Designing a nanobody against a DUF7660 domain-containing protein

Our target is a DUF7660 domain-containing protein from Nostocales: MKNIFTGDELVEYARTINSKEEFEHFLKCLIQDYKENKNEWENADLSLYLDGLAKFTVDMSGYYSNLNEDINVNDITWRIVAEMLLAASVYGN

Our starting nanobody, numbered sequentially along the chain, is: QVQLQESGGGLVQAGGSLRLSCAASGSNFRRYAMGWYRQAPGKQRELVAVIRDEITDYADSVKGRFTISRDNAKNTVYLQMDSLRPEDTAVYYCNARHLSVSFLQYWGQGTQVTVSS

Modelled complex:
């Protein structure tokens, strides 16, 4: 049985995932985070969420470059997708 | 999304004071923890002060001399630097880190502070 991560724990978990199985679990946690912490989701409806995802995707190369991480955003990983989905909850507001 | 512009740097004699300002543009300023970092030549960037809501924290080297504050109405964070020492010479950077999605952060361009003896 796996712990359900929300809030800060979910942000930390996303940084560590590197498999389909971990990403499946991340999505379960993201669903629970929406239910429990909806007021922290600045983009809480589908239209706003998709817009946030689109805006973050445009900007993400600069973002990862600023973190001094050796990340090529053209080589998509499970971690990158998870972080995109988290950023979409608040990005662009 | 969030743009940060520092000001208030300059040359000051040891024992003097400076007040740095960081103006943030963009929405939801209150959703970010604000901080000041500094980088001296040949050294790594280090945390100076951070303010999250009303809670502040400081590097040991500046406690009692520096004060961080924020004005949410003006979307501005300040660093009051008193009793300056030559060791405080550095480029000072403003930082904004999202409170709920903490890997989202933004940096200003930096402002030079030079403390002469």
């Amino acid at each position: 049985m796996k712990n359900i991560f929300t809030g800060d724990e979910l942000v930390e978990y996303a940084r560590t995932i590197n498999s389909k199985e971990e990403f499946e679990h991340f999505l379960k946690c993201l669903i629970q985070d929406y239910k429990e912490n909806k007021n922290e989701w600045e983009n809480a409806d589908l239209s706003l969420y998709l817009d946030g995802l689109a805006k973050f995707t445009v900007d993400m190369s600069g973002y990862y470059s600023n973190l001094n991480e050796d990340i090529n955003v053209n080589d998509i990983t499970w971690r990158i997708v998870a972080e995109m989905l988290l950023a979409a909850s608040v990005y662009g507001n | 999304q969030v743009q940060l512009q520092e000001s208030g740097g300059g040359l000051v004699q040891a024992g003097g004071s400076l007040r740095l300002s960081c103006a943030a543009s963009g929405s939801n300023f209150r959703r970010y923890a604000m901080g000041w970092y500094r980088q001296a030549p040949g050294k790594q960037r280090e945390l100076v002060a951070v303010i999250r809501d009303e809670i502040t924290d400081y590097a040991d080297s500046v406690k009692g001399r520096f004060t961080i504050s924020r004005d949410n109405a003006k979307n501005t964070v300040y660093l009051q630097m008193d009793s300056l020492r030559p060791e405080d010479t550095a480029v000072y950077y403003c930082n904004a880190r999202h409170l709920s999605v903490s890997f989202l952060q933004y940096w200003g361009q930096g402002t030079q502070v030079t403390v002469s003896s």

Every structure and binding effect you'll meet here comes from computation rather than measurement.

We begin with L104M and Q105V, in the binder's CDR3 loop. L104 rests against the target's Y63, A87 and Y91, and Q105 against its L67. Basically, the pair pushes predicted binding downward, so we keep the starting design. Both new side chains retain those partners, while elsewhere the binder's S100 gains a hydrogen bond to target E40 and its N28 loses one to target E42. These contacts don't clearly explain the drop.

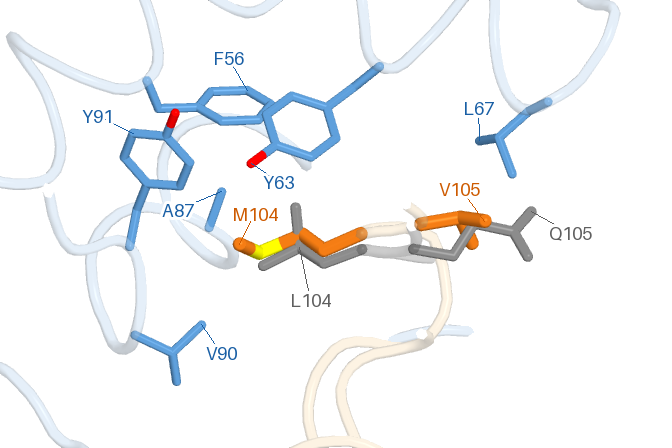
L104M and Q105V near target Y63, L67, A87 and Y91, with old side chains gray, new ones orange and target residues blue. Only one of the repeated predictions is pictured each time, with dashes for its possible hydrogen bonds; the text follows the consensus of the predictions, so the two can differ.

Next comes F103V, also in CDR3. F103 packs against the target's V11, Y63, E83, L86 and A87, and its backbone hydrogen-bonds to Y63. With F103V installed, the nanobody is predicted to be a far inferior binder. No reliable bound structure emerges. Valine is probably too small to cover this largely hydrophobic patch.

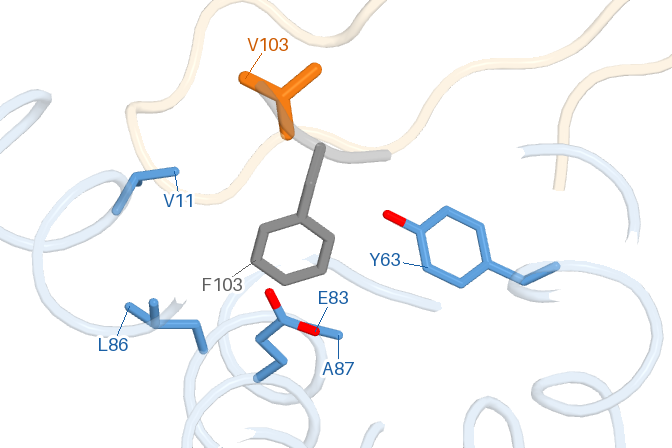
F103V laid onto the earlier pose, with target V11, Y63, E83, L86 and A87.

Now take N28G in CDR1, where the asparagine hydrogen-bonds to target E42. In comparison to the best design so far, this mutant shows essentially no change in predicted affinity, and we leave it behind. Glycine only grazes target N93, while the binder's Q105 gains a backbone hydrogen bond to target Y63. The asparagine's bond seems dispensable, or is compensated.

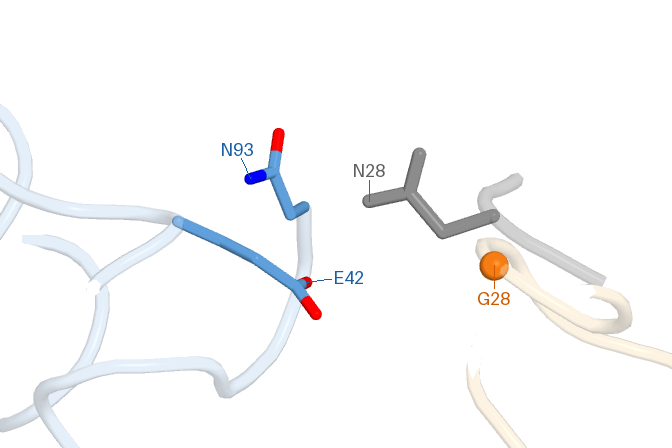
N28G beside target E42 and N93.

Back in CDR3, V101W replaces a valine lying against the target's L86 and V90. The sequence containing V101W is predicted to bind more loosely. Its placement is uncertain, but tryptophan may be too bulky for a spot that accommodates valine.

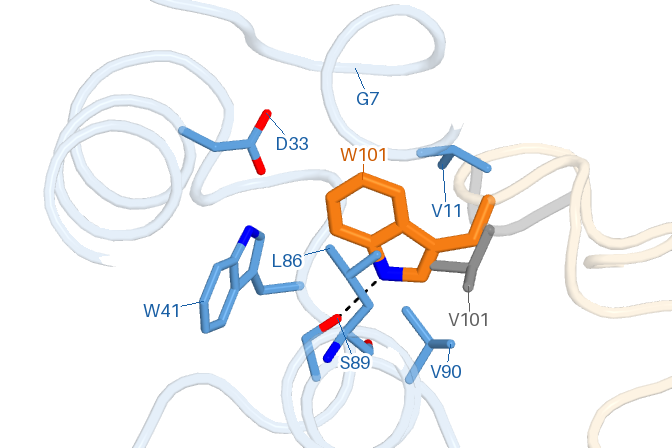
V101W with target W41, L86, S89 and V90.

Let's pair S27T with F103D. In CDR1, S27 hydrogen-bonds to the backbone of target N93, while F103 covers the patch around target L86 and A87. Basically, these mutations push predicted binding sharply downward. We get no dependable pose. Burying a charged aspartate should be costly, though we can't separate that from the threonine's effect.

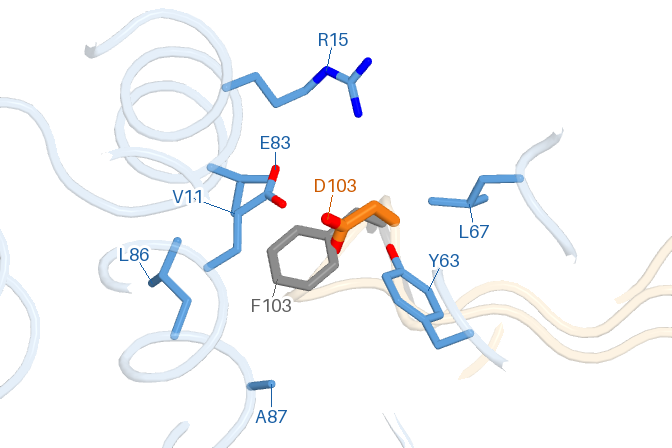
F103D from the S27T mutant, laid onto the earlier pose near target V11, Y63, L86 and A87.

Here F103D comes with R31S. Besides the phenylalanine, this removes a CDR1 arginine that forms salt bridges with target E40 and E42. With both installed, we expect a much poorer binder. Again the model can't settle on a complex. Losing charge pairing, losing hydrophobic packing, or both could be responsible.

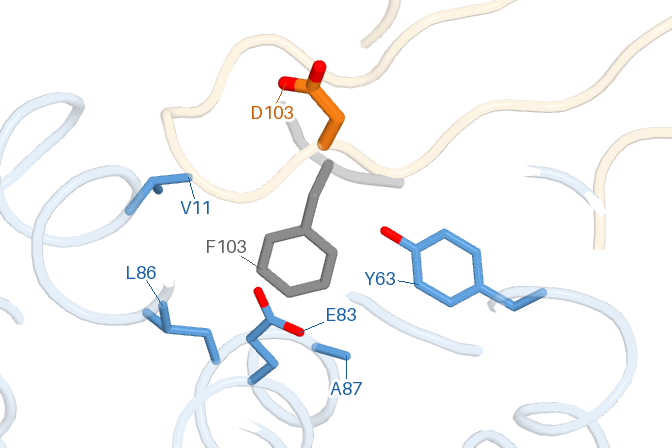
F103D from the R31S mutant, laid onto the earlier pose near target Y63, E83, L86 and A87.

Now consider R31H with H98V. R31 pairs with those glutamates, and H98, in CDR3, hydrogen-bonds to target E42 and leans on target V90. In comparison to the best design so far, the mutant shows a large loss of predicted affinity. Its pose is unresolved. Histidine is shorter than arginine and mostly neutral, and valine's side chain can't hydrogen-bond, so the acidic patch plausibly loses its partners.

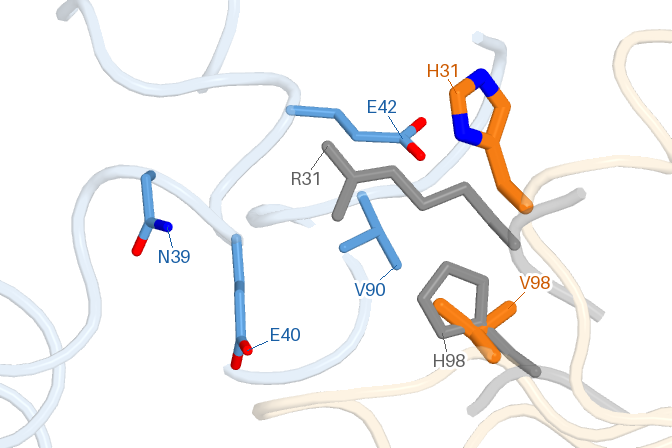
R31H and H98V near target E40, E42 and V90.

We turn to F103L and L104Y, neighbors that both touch the target's Y63 and A87. The sequence containing them is predicted to bind far more loosely. There's no trustworthy structure to inspect, but keeping an aliphatic and an aromatic side chain in reversed order apparently doesn't preserve the fit.

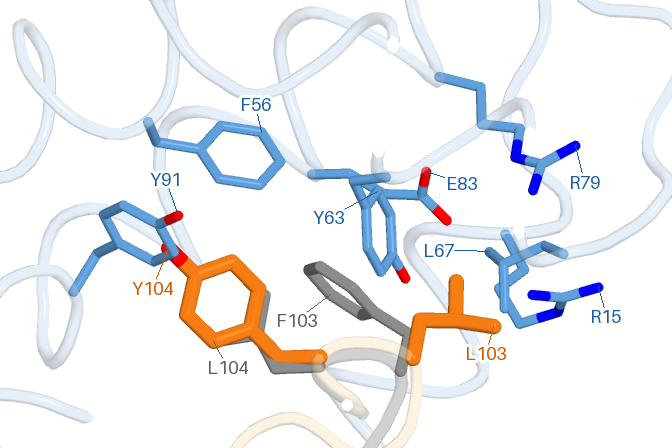
F103L and L104Y laid onto the earlier pose, with target F56, Y63, E83 and Y91.

What about L99K? This CDR3 leucine only brushes target D8. Basically, L99K leaves predicted binding about where it was, and it isn't adopted. Lysine also just skims D8, so its charge presumably finds little to work with.

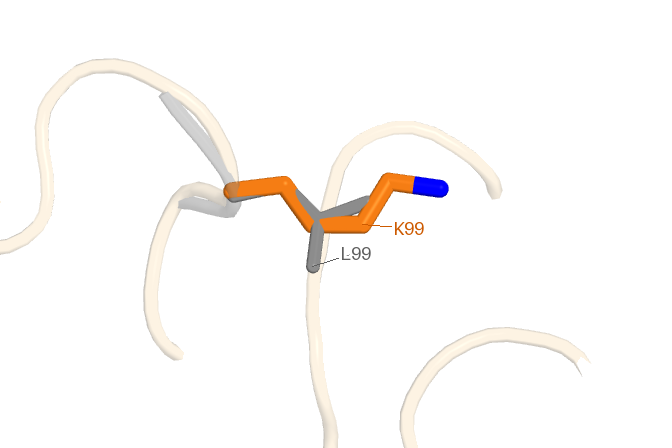
L99K, with no target residue near enough to be drawn.

F103Y adds a hydroxyl to the ring lying among target V11, L86 and A87. With F103Y installed, the nanobody is predicted to be a far weaker binder. No convincing pose is found. The hydroxyl may be crowded, or buried without a partner. Together with valine, this suggests the site is particular about both shape and polarity.

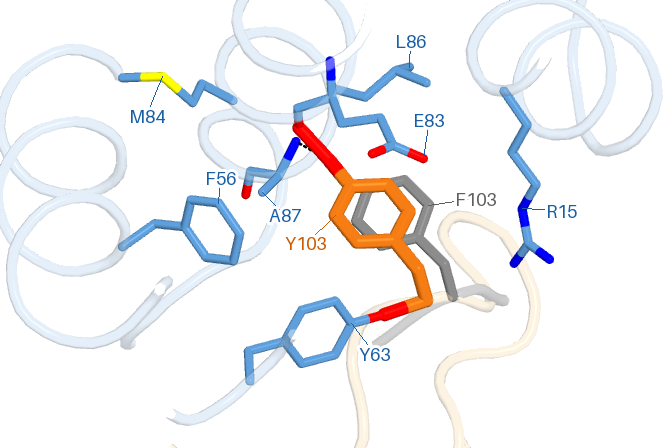
F103Y among target F56, Y63, E83, L86 and A87.

Next are S100R and Y106L, both in CDR3. S100 sits against target E40, and Y106 hardly reaches target Y91. In comparison to the best design so far, still our starting sequence, this mutant shows a gain in predicted affinity, so we carry both mutations forward.

R100 keeps the E40 contact and adds a salt bridge to target D33, while L106 packs on target Y63. The loop's other contacts shift: F103 trades target V11 and its backbone bond to Y63 for target F56, and Q105 trades target L67 for a backbone bond to target N66. Charge pairing and hydrophobic packing could each contribute.

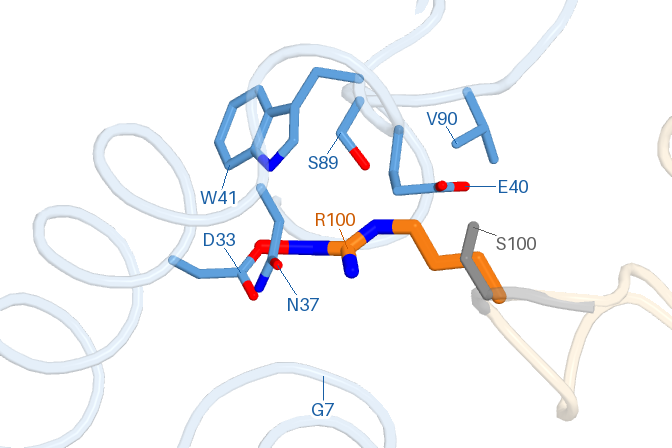
S100R near target D33, N37, E40 and W41.

On that background we try S27Y and N28S in CDR1. S27 now has no stable contact, and N28 only skirts target E42 and N93. The sequence containing this pair is predicted to bind more tightly, and becomes the best design so far.

Y27 lies against the target's K55, Y91 and G92, while S28 grazes N93. The gain comes despite binder R31 losing its salt bridge to target E42, and binder V101 leaving target L86. The ring's added surface is the likeliest reason, though it isn't tested alone.

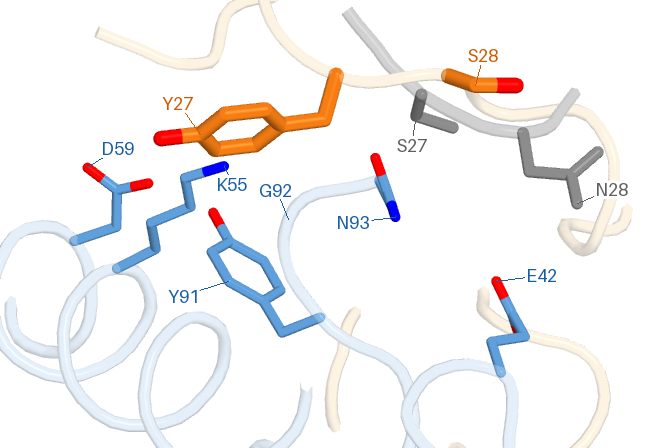
S27Y and N28S near target K55, Y91, G92 and N93.

Now come S28K and R31K. S28 is scarcely engaged, whereas R31 salt-bridges to target E40 and packs on target E42. Basically, the lysines push predicted binding downward, so neither stays. K28 makes a salt bridge with E42, but K31 lacks the one to E40, and binder Y27 slips off target K55. The new charge pair apparently doesn't repay those losses.

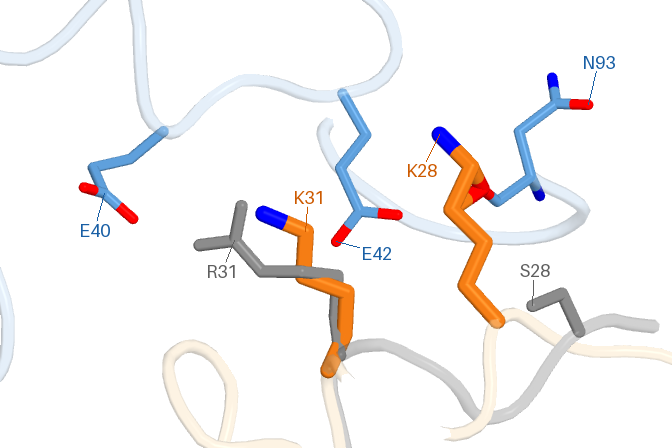
S28K and R31K near target E40, E42 and N93.

We return to CDR3 for L99P, where the leucine now has no consistent target contact. With L99P installed, we expect a superior binder, and we keep it. Proline has no steady partner either. Instead, the binder's framework residue V2 gains packing on target G62 and Y63, and Y27 reaches target D59, while F103 leaves target F56. Proline restricts the backbone, so it may help indirectly by shaping the loop.

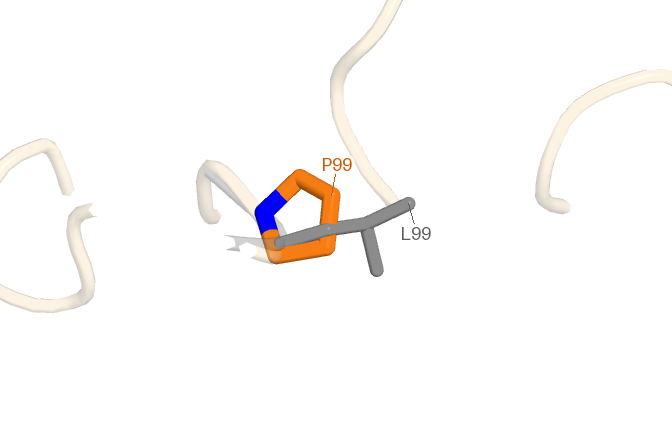
L99P, with no target residue within drawing range.

Consider S28H with Y32R, both in CDR1. S28 is just within reach of target N93, and Y32 hydrogen-bonds to target Y63. In comparison to the best design so far, this mutant shows a loss of predicted affinity, and we set it aside. H28 packs on N93, and R32 bonds to target E42 and the backbone of target V90. But the Y63 bond goes, and binder Y27 loses target G92. Perhaps the existing contacts matter more than their replacements.

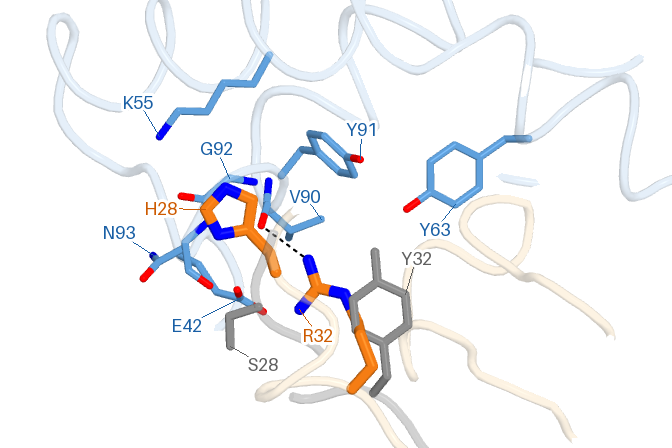
S28H and Y32R near target E42, Y63, V90 and N93.

Now we combine R31P with L106S. At this stage R31 packs on target E42, and L106 on target Y63 and N66. The sequence containing both is predicted to bind much more loosely, and isn't kept. Proline still touches E42, but serine makes only glancing contact, and binder V2 loses target D59, G62 and Y63. New backbone bonds from the binder's Q1 and Q105 evidently don't compensate. Lost packing around Y63 is a plausible cause, although proline could also distort CDR1.

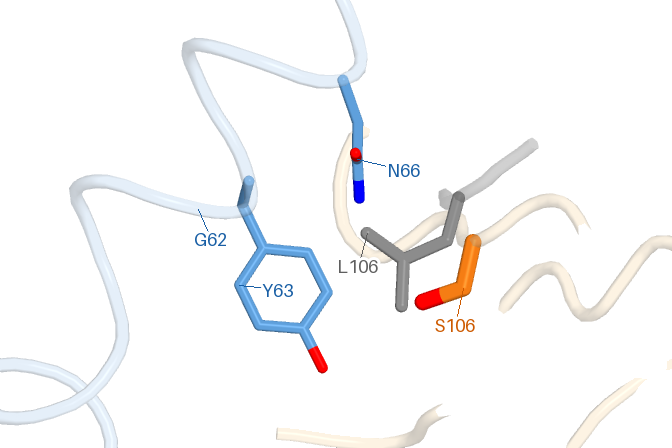
L106S near target G62, Y63 and N66.

The best design overall therefore carries S27Y, N28S, L99P, S100R and Y106L. It is predicted to bind far better than the start, with a confidently modelled interface.

Here is its sequence: QVQLQESGGGLVQAGGSLRLSCAASGYSFRRYAMGWYRQAPGKQRELVAVIRDEITDYADSVKGRFTISRDNAKNTVYLQMDSLRPEDTAVYYCNARHPRVSFLQLWGQGTQVTVSS

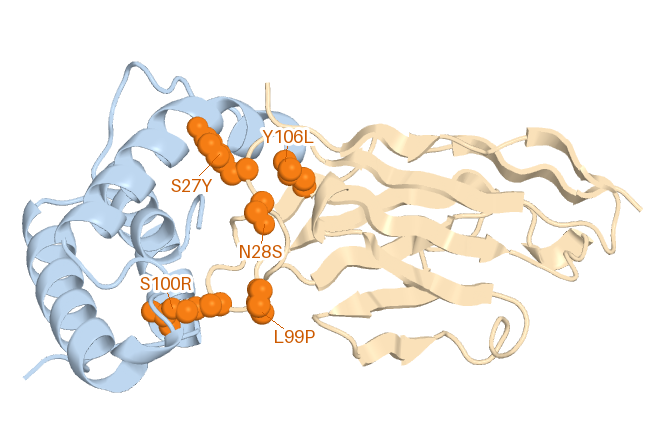
The final complex, with the target pale blue, the binder pale orange and mutated side chains as orange spheres.

So what does this target want? The predictions favor a hydrophobic CDR3 against its helices: binder F103 on target V11, L86 and A87, a compact V101 on target V90, and leucines at 104 and 106 around target Y63. They favor an aromatic ring at binder position 27, against target K55, D59, Y91 and G92, and proline at 99, probably for loop shape. For the target's acidic D33, E40 and E42, they favor the binder's R100, R31 and H98, with its Y32 kept for a hydrogen bond to target Y63, although these residues were only changed in pairs.

The predictions argue against replacing F103, even with tyrosine, against tryptophan at 101, and against adding a salt bridge at the expense of existing contacts.